The target is a BamD-like domain-containing outer membrane lipoprotein from a Vulcanimicrobiota bacterium, and the sequence used may be one domain of it. Its site is largely helical, with nonpolar surface at L33, Y37, W79, P118 and Y119 and charges at R34, R36, E116 and R122. The binder is a three-helix miniprotein of 64 residues.

Target sequence: MRSLIALGLTLAQAAVTSAPGDRYFGKLKMSALRVRYETMQLKKRYENHQLLPDQTMHLVLLTDDAFRQWAQRYPKDAWLPSTGYALAQLYEELPGTEARDRAVALLRYVTSHFPETPYAARSRDQLHRGVAVKPIPAWARSTPQPSPSPPASPAPAAPSPTPYWVSTASSDGGSLRNADVGYFA

Starting binder: MARRAANNFFWAATDEDVEAYLQRWIDALKSSEGDLGDEDLEALAEELRQDVEDYREWRARRRR

Folding the sequences together gives this model.
């Protein structure tokens, strides 16, 4: 009898602490697991040169928006420190000061809010060494200065619309800048 | 307060409880995100299992 009550209380506490699988966050309405999946996929596609740095940054900012709302709503979710660390690692691969600053912010968030985790230990080590600003990689600099893409007309001949990074209504502006800043409540 | 309640789940839960928790969330993702193939779901599950192993190895180091 007593073990059944203790088990039920423990399971109920875990359910309140962690985001349910059918709870969605951010402008793109991502579940917590979708945030982790998108982080993994963006990293893979970027490393395979399938996305340009700016395209990747745009999509990771949307994923980060979902992460931040998830962290605000379920601040003790056990998946936050590993997912936050994975997001920081993706930002560390991207060029520019905004990516570096967001990586640092995530590493600080993991360290301060989840100090007793391996991801906090890794985050402290990285913060101690410093996180460098990366230059635009050579493979992404194929256009020397351009001028806008004069051969950008190939898109009109693409009858296979696969809206991976654009399908949202907010993709027309890039107003994702309003989604930066801290993960603290 | 229980500001580390989320960390307590992985520290206190049995392997069986952790696997059930993972499977429940993978199933929910599968049913609501039907565009993901089995390989994508398996890769995600493997990443999540690696997280659990990282916690266990880290905990074992601190206790031994």
């Amino acid at each position: 009898m007593r073990s059944l009550i203790a088990l039920g209380l423990t399971l109920a506490q875990a359910a309140v602490t962690s985001a349910p699988g059918d709870r969605y966050f951010g402008k793109l309405k991502m579940s917590a697991l979708r945030v982790r999946y998108e982080t993994m996929q963006l990293k893979k596609r970027y490393e395979n040169h399938q996305l340009l740095p700016d395209q990747t940054m745009h999509l990771v900012l949307l994923t980060d928006d979902a992460f931040r709302q998830w962290a605000q709503r379920y601040p003790k979710d056990a998946w936050l420190p590993s997912t936050g660390y994975a997001l920081a690692q993706l930002y560390e691969e991207l060029p520019g000061t905004e990516a570096r600053d967001r990586a640092v912010a995530l590493l600080r968030y993991v360290t301060s809010h989840f100090p007793e985790t391996p991801y906090a230990a890794r985050s402290r080590d990285q913060l101690h060494r410093g996180v460098a600003v990366k230059p635009i990689p050579a493979w992404a600099r194929s256009t020397p200065q351009p001028s806008p893409s004069p051969p950008a007309s190939p898109a009109p001949a693409a009858p296979s619309p696969t809206p991976y990074w654009v399908s949202t209504a907010s993709s027309d502006g890039g107003s994702l800048r309003n989604a930066d800043v801290g993960y603290f409540a | 307060m229980a500001r580390r309640a989320a960390n307590n789940f992985f520290w206190a839960a049995t392997d069986e409880d952790v696997e059930a928790y993972l499977q429940r969330w993978i199933d929910a993702l599968k049913s609501s995100e039907g565009d993901l193939g089995d390989e994508d779901l398996e890769a995600l599950a493997e990443e999540l299992r690696q997280d659990v192993e990282d916690y266990r190895e880290w905990r074992a180091r601190r206790r031994r």

Every structure and every shift in binding here comes from computation, with nothing measured. Each mutant is made from, and compared with, the best design so far, called the template. Changes are always in the binder, and target residues are marked as such.

## Mutant 1

Q: What do A5→M, E33→S and E47→S do? A5 has no steady partner, loop residue E33 pairs with target R34, and E47, in helix 3, pairs with target R36 and touches target M40.

A: Predicted binding is about the same, so the template stays. S33 loses its salt bridge, M5 grazes target K76, and S47 hydrogen-bonds to target R36. Neither acid appears essential.

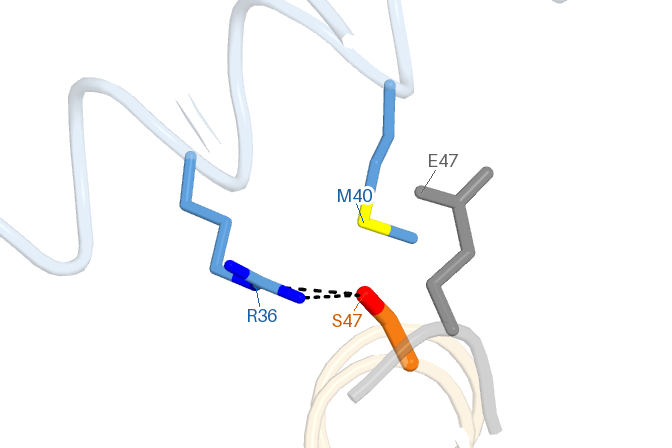
E47→S beside target R36 and M40, with the old side chain gray, the new one orange and target residues blue. These views use one predicted model apiece and draw its polar contacts as dashes; the text goes by what most predictions agree on, which may be fewer bonds.

## Mutant 2

Q: How do L48→E and R62→Y fare? In helix 3, L48 rests against target L33, R36 and W79, while R62 forms a salt bridge with target E116.

A: The mutant is expected to be a far weaker binder and is dropped. No reliable bound structure emerges. Burying a charge in a greasy patch is a likely cause, though tyrosine also cannot replace the salt bridge.

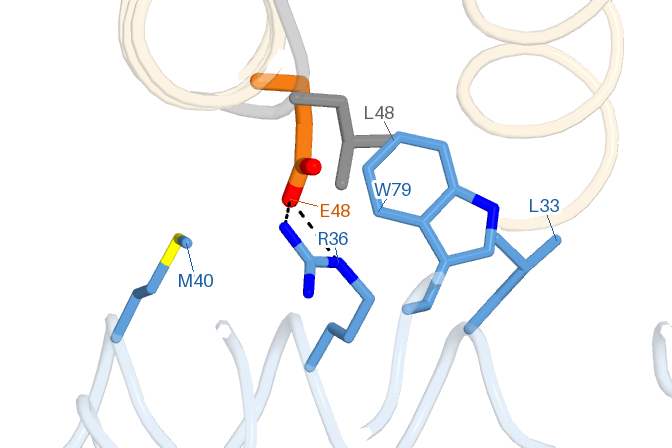
L48→E with target L33, R36, M40 and W79.

## Mutant 3

Q: What follows from L44→F and E47→Y? L44, in helix 3, lies against target R36 and Y37, near E47's salt bridge to target R36.

A: The pair is predicted to diminish binding and is discarded. F44 also reaches target L33 and M40, but Y47 keeps only target M40, and binder D35 and D40 lose contacts. The rings may crowd this stretch.

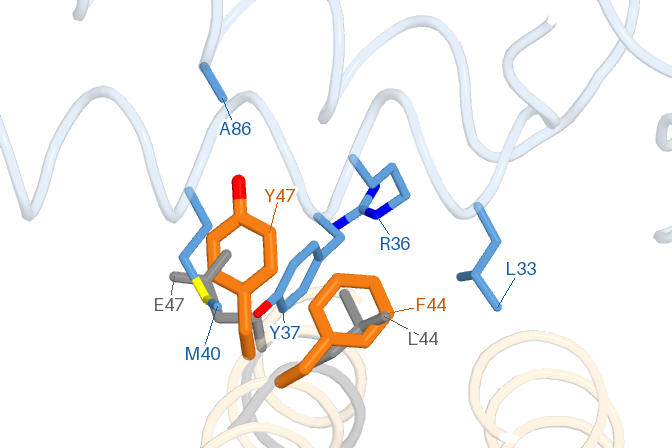
L44→F and E47→Y with target L33, R36, Y37, M40 and A86.

## Mutant 4

Q: What about A28→E and D51→T? A28, in helix 2, brushes target G21. D51, midway along helix 3, pairs with target R36, touches target W79 and hydrogen-bonds to target S82 and Y119.

A: This mutant is expected to be a stronger binder and becomes the template. E28 forms a salt bridge with target R23. T51 hydrogen-bonds to target R36 and nestles against target W79 and Y119. Threonine may suit these rings better than a charge does, but either change could explain the gain.

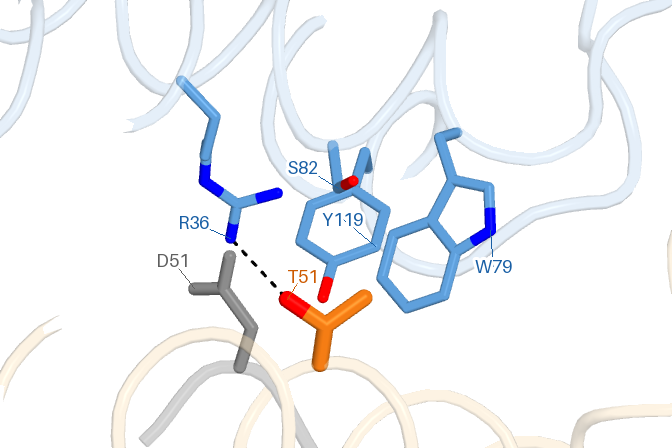
D51→T with target R36, W79, S82 and Y119.

## Mutant 5

Q: What happens with F10→D, R24→N and T51→S? F10, in helix 1, covers target A78 and W79, R24 has no lasting contact, and T51 sits among target R36, W79 and Y119.

A: It is far less likely to bind, by the model, and is set aside without a dependable pose. Swapping a ring for a charge and removing threonine's methyl group probably both strip nonpolar cover from target W79.

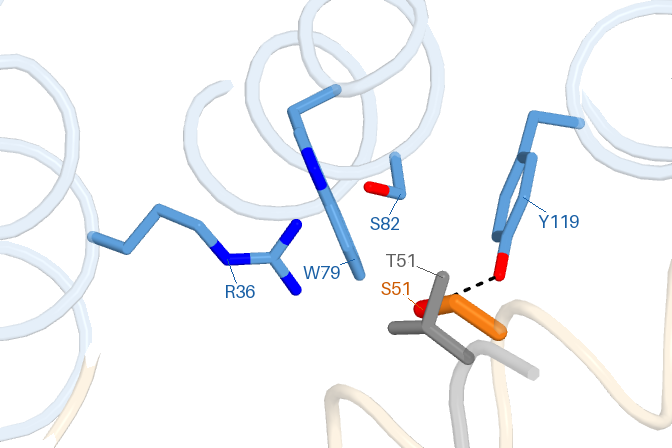
T51→S with target R36, W79, S82 and Y119.

## Mutant 6

Q: What is the effect of R3→T and D54→G? R3, in helix 1, skims target E116. D54, in helix 3, hydrogen-bonds to target Y119 and pairs with target R122.

A: The changes are expected to hurt and are not kept. Neither new residue holds the target, and the binder shifts. Glycine seems the likelier cause, since it removes those polar links and tends to loosen helices.

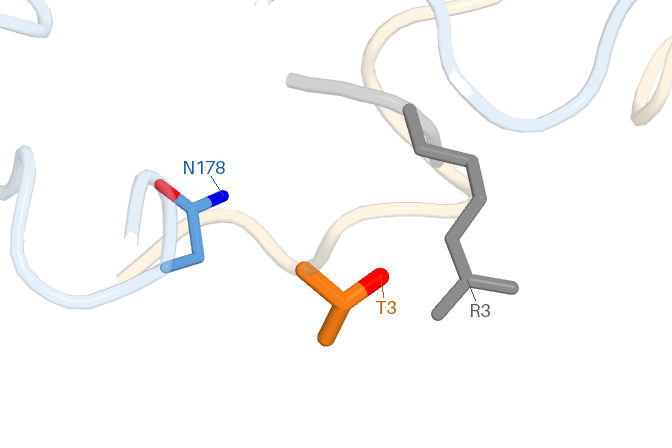
R3→T near target N178, with the old binder laid onto the new pose.

## Mutant 7

Q: How do T14→S and Y55→F compare with the template? Loop residue T14 has no steady partner, while Y55, in helix 3, lies across target T117, P118 and Y119.

A: Together they are predicted to boost binding, and both carry forward. The pose moves, F55 keeps the same partners, and S14 stays free. The tyrosine hydroxyl appears unnecessary, though the contacts do not explain the gain.

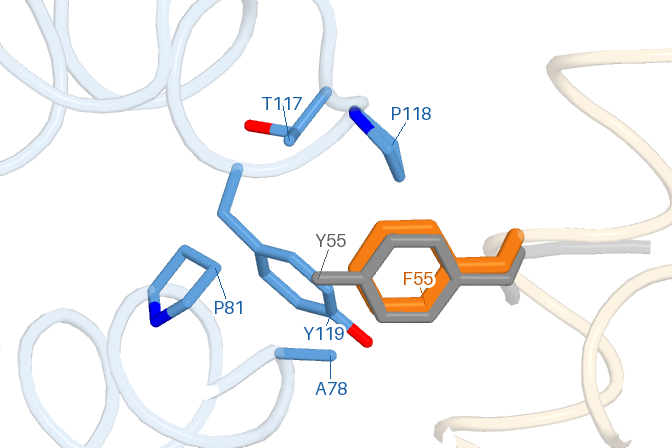
Y55→F with target A78, P81, T117, P118 and Y119.

## Mutant 8

Q: What comes of R3→F and F55→R? R3 now has no regular contact, and F55 covers target T117, P118 and Y119.

A: A much weaker binder is expected, so the template stands. Neither new side chain engages the target. The pose shifts, with binder W11 taking over target T117 and P118. That patch probably prefers a ring to a flexible charge.

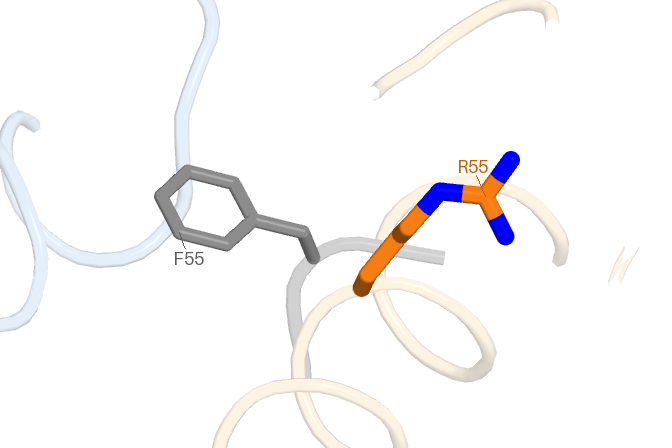
F55→R, with the old binder laid onto the new pose and no target residue close enough to draw.

## Mutant 9

Q: What do A6→Q, G34→P and E47→N bring? A6, in helix 1, and G34, in a loop, lack steady partners. E47 pairs with target R36 and touches target M40.

A: The mutant is more likely to bind, by the model, and takes over as template. In a shifted pose, N47 hydrogen-bonds to target R36 and still meets target M40, while Q6 grazes target T17 and K76. P34 makes no contact but may stiffen its loop. No single change can be credited.

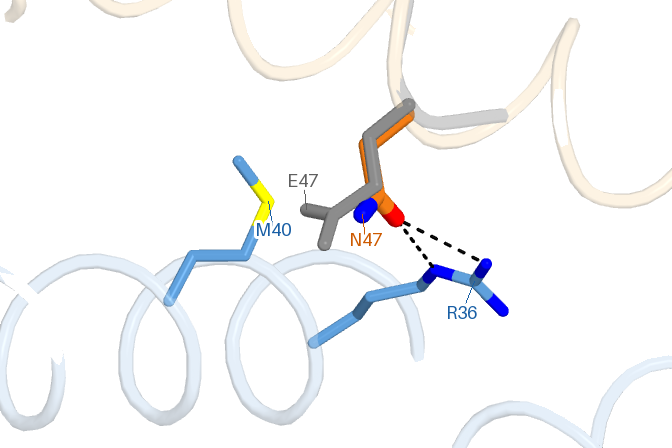
E47→N with target R36 and M40, the old binder laid onto the new pose.

## Mutant 10

Q: Where do E33→D and L48→M lead? E33 pairs with target R34, and L48 sits among target L33, R36 and W79.

A: They are predicted to diminish binding and are left behind. D33 keeps the salt bridge, but M48 loses target R36, and binder L22 leaves target W79. Branched leucine may fill this space better than methionine.

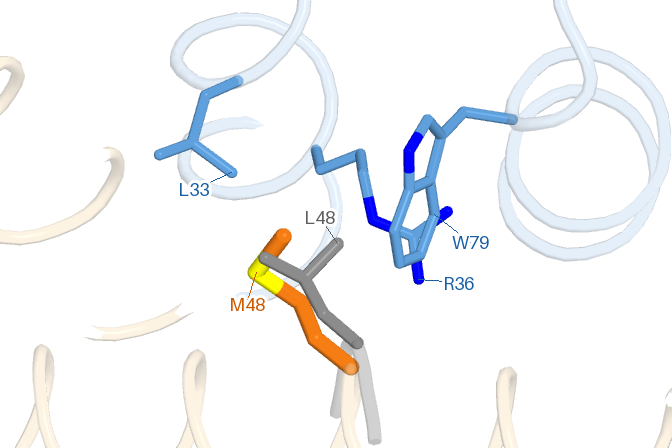
L48→M with target L33, R36 and W79.

## Mutant 11

Q: What results from W25→Q, E33→D and A43→E? W25, in helix 2, leans on target L33 and W79, E33 pairs with target R34, and A43, in helix 3, brushes target M40.

A: Expected binding hardly moves, and the template is retained. The pose shifts, Q25 only grazes target G21 and L33, D33 keeps its pairing, and E43 gains a salt bridge with target K44. Either the tryptophan is dispensable or the other changes offset its loss.

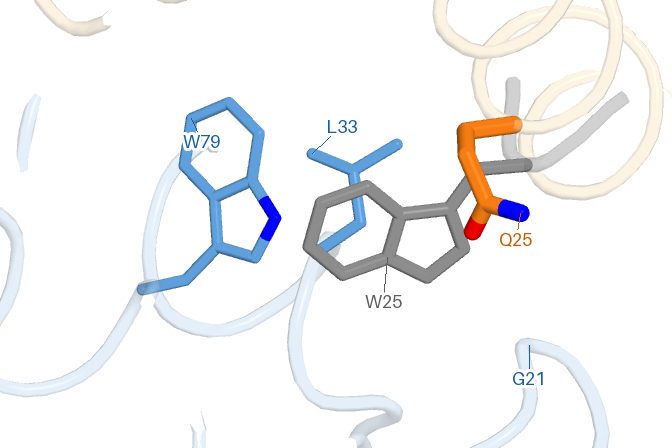
W25→Q with target G21, L33 and W79.

## Mutant 12

Q: How does the binder respond to L44→W, L48→R and D54→E? L44 touches target L33 and Y37, L48 meets target L33, R36 and W79, and D54 holds target Y119 and R122.

A: These changes are expected to hurt badly and are rejected. No trustworthy complex is predicted. Arginine would put a positive charge beside target R36, and tryptophan may be too bulky, but their effects cannot be separated from the longer acid's.

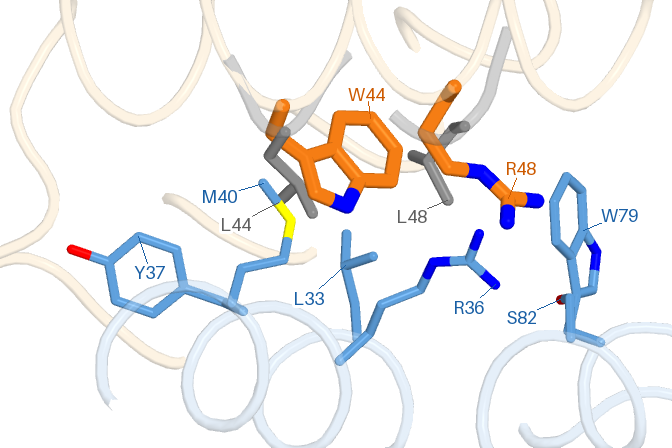
L48→R and L44→W near target L33, R36, Y37 and W79, with the mutant laid onto the template's pose.

## Mutant 13

Q: What do R3→H, F9→H and N47→F do? In helix 1, R3 is free and F9 skims target A14 and W79. N47 hydrogen-bonds to target R36 and touches target M40.

A: Binding is predicted to diminish sharply, so none is adopted. The pose shifts, and neither histidine holds the target. F47 contacts target R36, M40 and A86 but cannot make the hydrogen bond. As with tyrosine, a ring may fit poorly here.

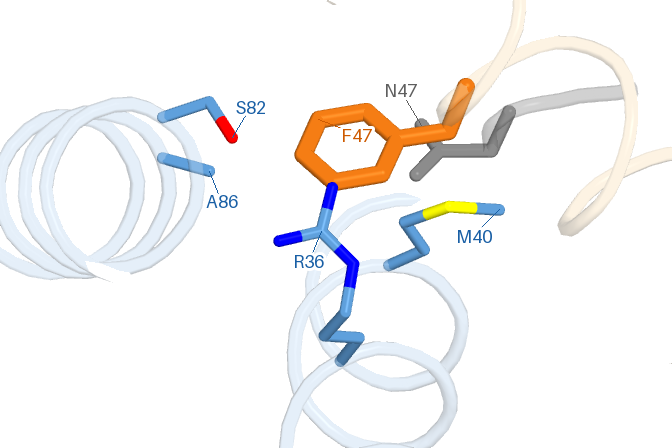
N47→F with target R36, M40, S82 and A86.

## Mutant 14

Q: What about A43→E with L48→M? A43 lightly touches target M40, and L48 rests against target L33, R36 and W79.

A: By the model, this mutant is much less likely to bind, and it is dropped. E43 meets target M40, hydrogen-bonds to target Q41 and pairs with target K44, yet M48 again loses target R36. Methionine is the likelier cause, since E43 is tolerated in mutant 11.

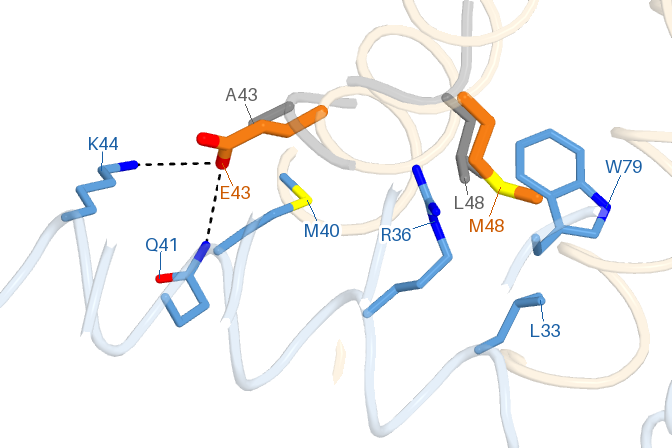
L48→M and A43→E with target L33, R36, M40, Q41, K44 and W79.

## Mutant 15

Q: How do N7→V and S31→K fare? Neither N7, in helix 1, nor S31, in helix 2, steadily touches the target.

A: No real difference in binding is predicted, and the template remains. The new side chains also lack steady partners, which probably explains the tolerance.

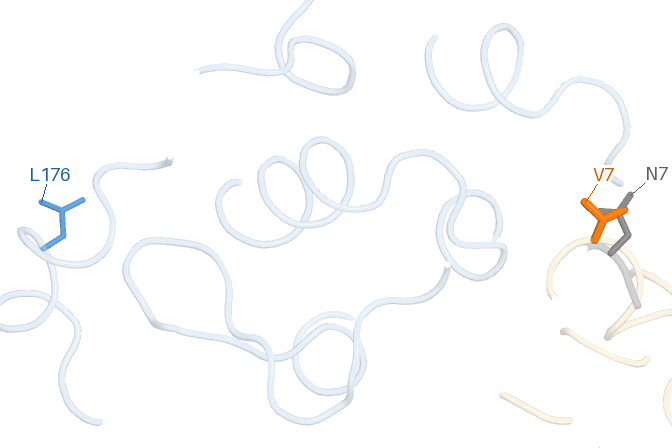
N7→V near target L176.

## Mutant 16

Q: What follows from A13→Q and A43→E? Loop residue A13 has no partner, and A43 grazes target M40.

A: The pair is expected neither to help nor to hurt, and is not carried forward. The new glutamine stays free, while E43 again pairs with target K44. That salt bridge seems to add little, perhaps because water competes for both charges.

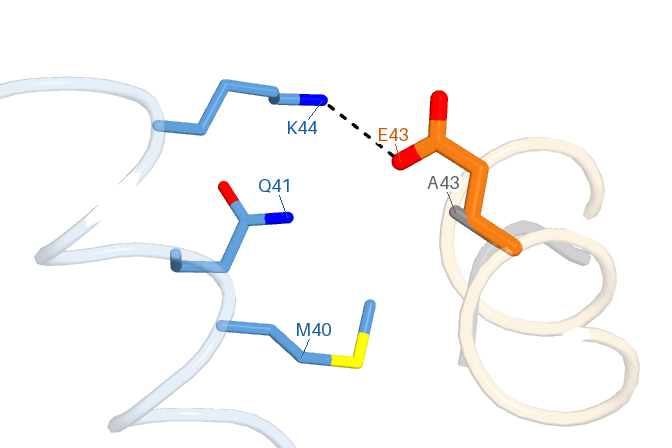
A43→E with target M40, Q41 and K44.

## Mutant 17

Q: What happens with L36→M and D40→N? Loop residue L36 lies against target Y37, and D40, in helix 3, hydrogen-bonds to target Y37 and Q41.

A: The mutant is expected to be a far weaker binder, so the template holds. The pose shifts, and M36 touches target R34 as well as Y37. N40 keeps its bond to target Y37 but loses target Q41. The acid may anchor this end, though methionine could also disturb the loop.

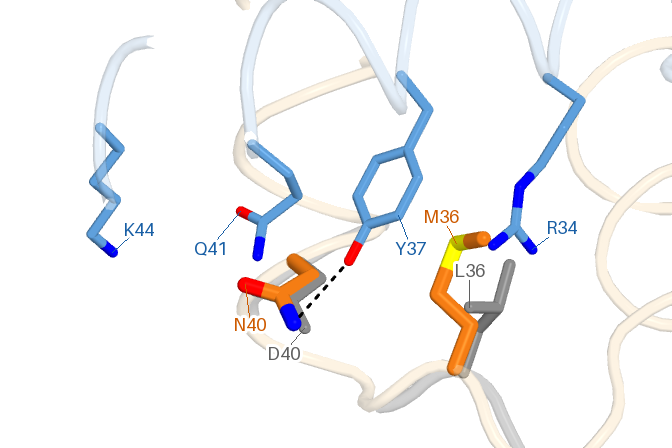
D40→N and L36→M with target R34, Y37, Q41 and K44.

## What the target wants

The best design is mutant 9, carrying A6→Q, T14→S, A28→E, G34→P, E47→N, D51→T and Y55→F. It is expected to be a far stronger binder than the start, with a confidently modelled interface.

Final binder: MARRAQNNFFWAASDEDVEAYLQRWIDELKSSEPDLGDEDLEALAENLRQTVEDFREWRARRRR

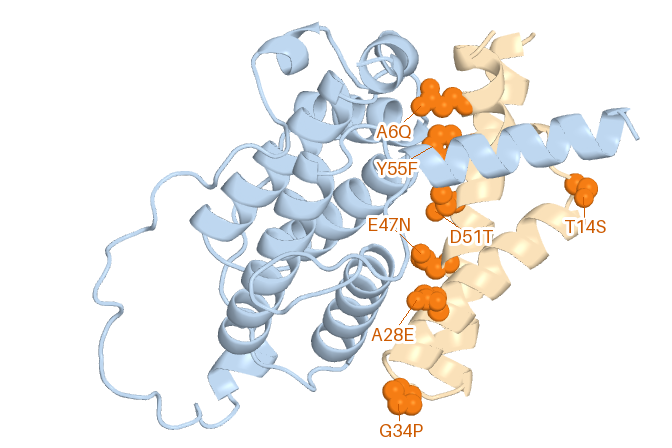
The final complex, with the target pale blue, the binder pale orange and side chains that differ from the start as orange spheres.

The predictions favor nonpolar cover over target L33 and W79. Leucine at binder position 48 has the best support, since every mutant replacing it fares worse. Binder F10, Y21, L22, W25, L29 and L44 surround it, though W25 may be replaceable. Binder F55 and W58 lay rings over target T117 and P118.

Around this core, the predictions favor compact polar side chains: binder N47 and T51 for target R36, D54 for target Y119 and R122, and D40 for target Y37 and Q41. Binder E33 and R62 add outer salt bridges, but a further one from position 43 brings no predicted gain.

Because the changes come in groups, the cautions are inferences. The predictions argue against methionine or a charge at binder position 48, a charge at 10 or 55, rings at 44 or 47, and loss of aspartate at 40 or 54.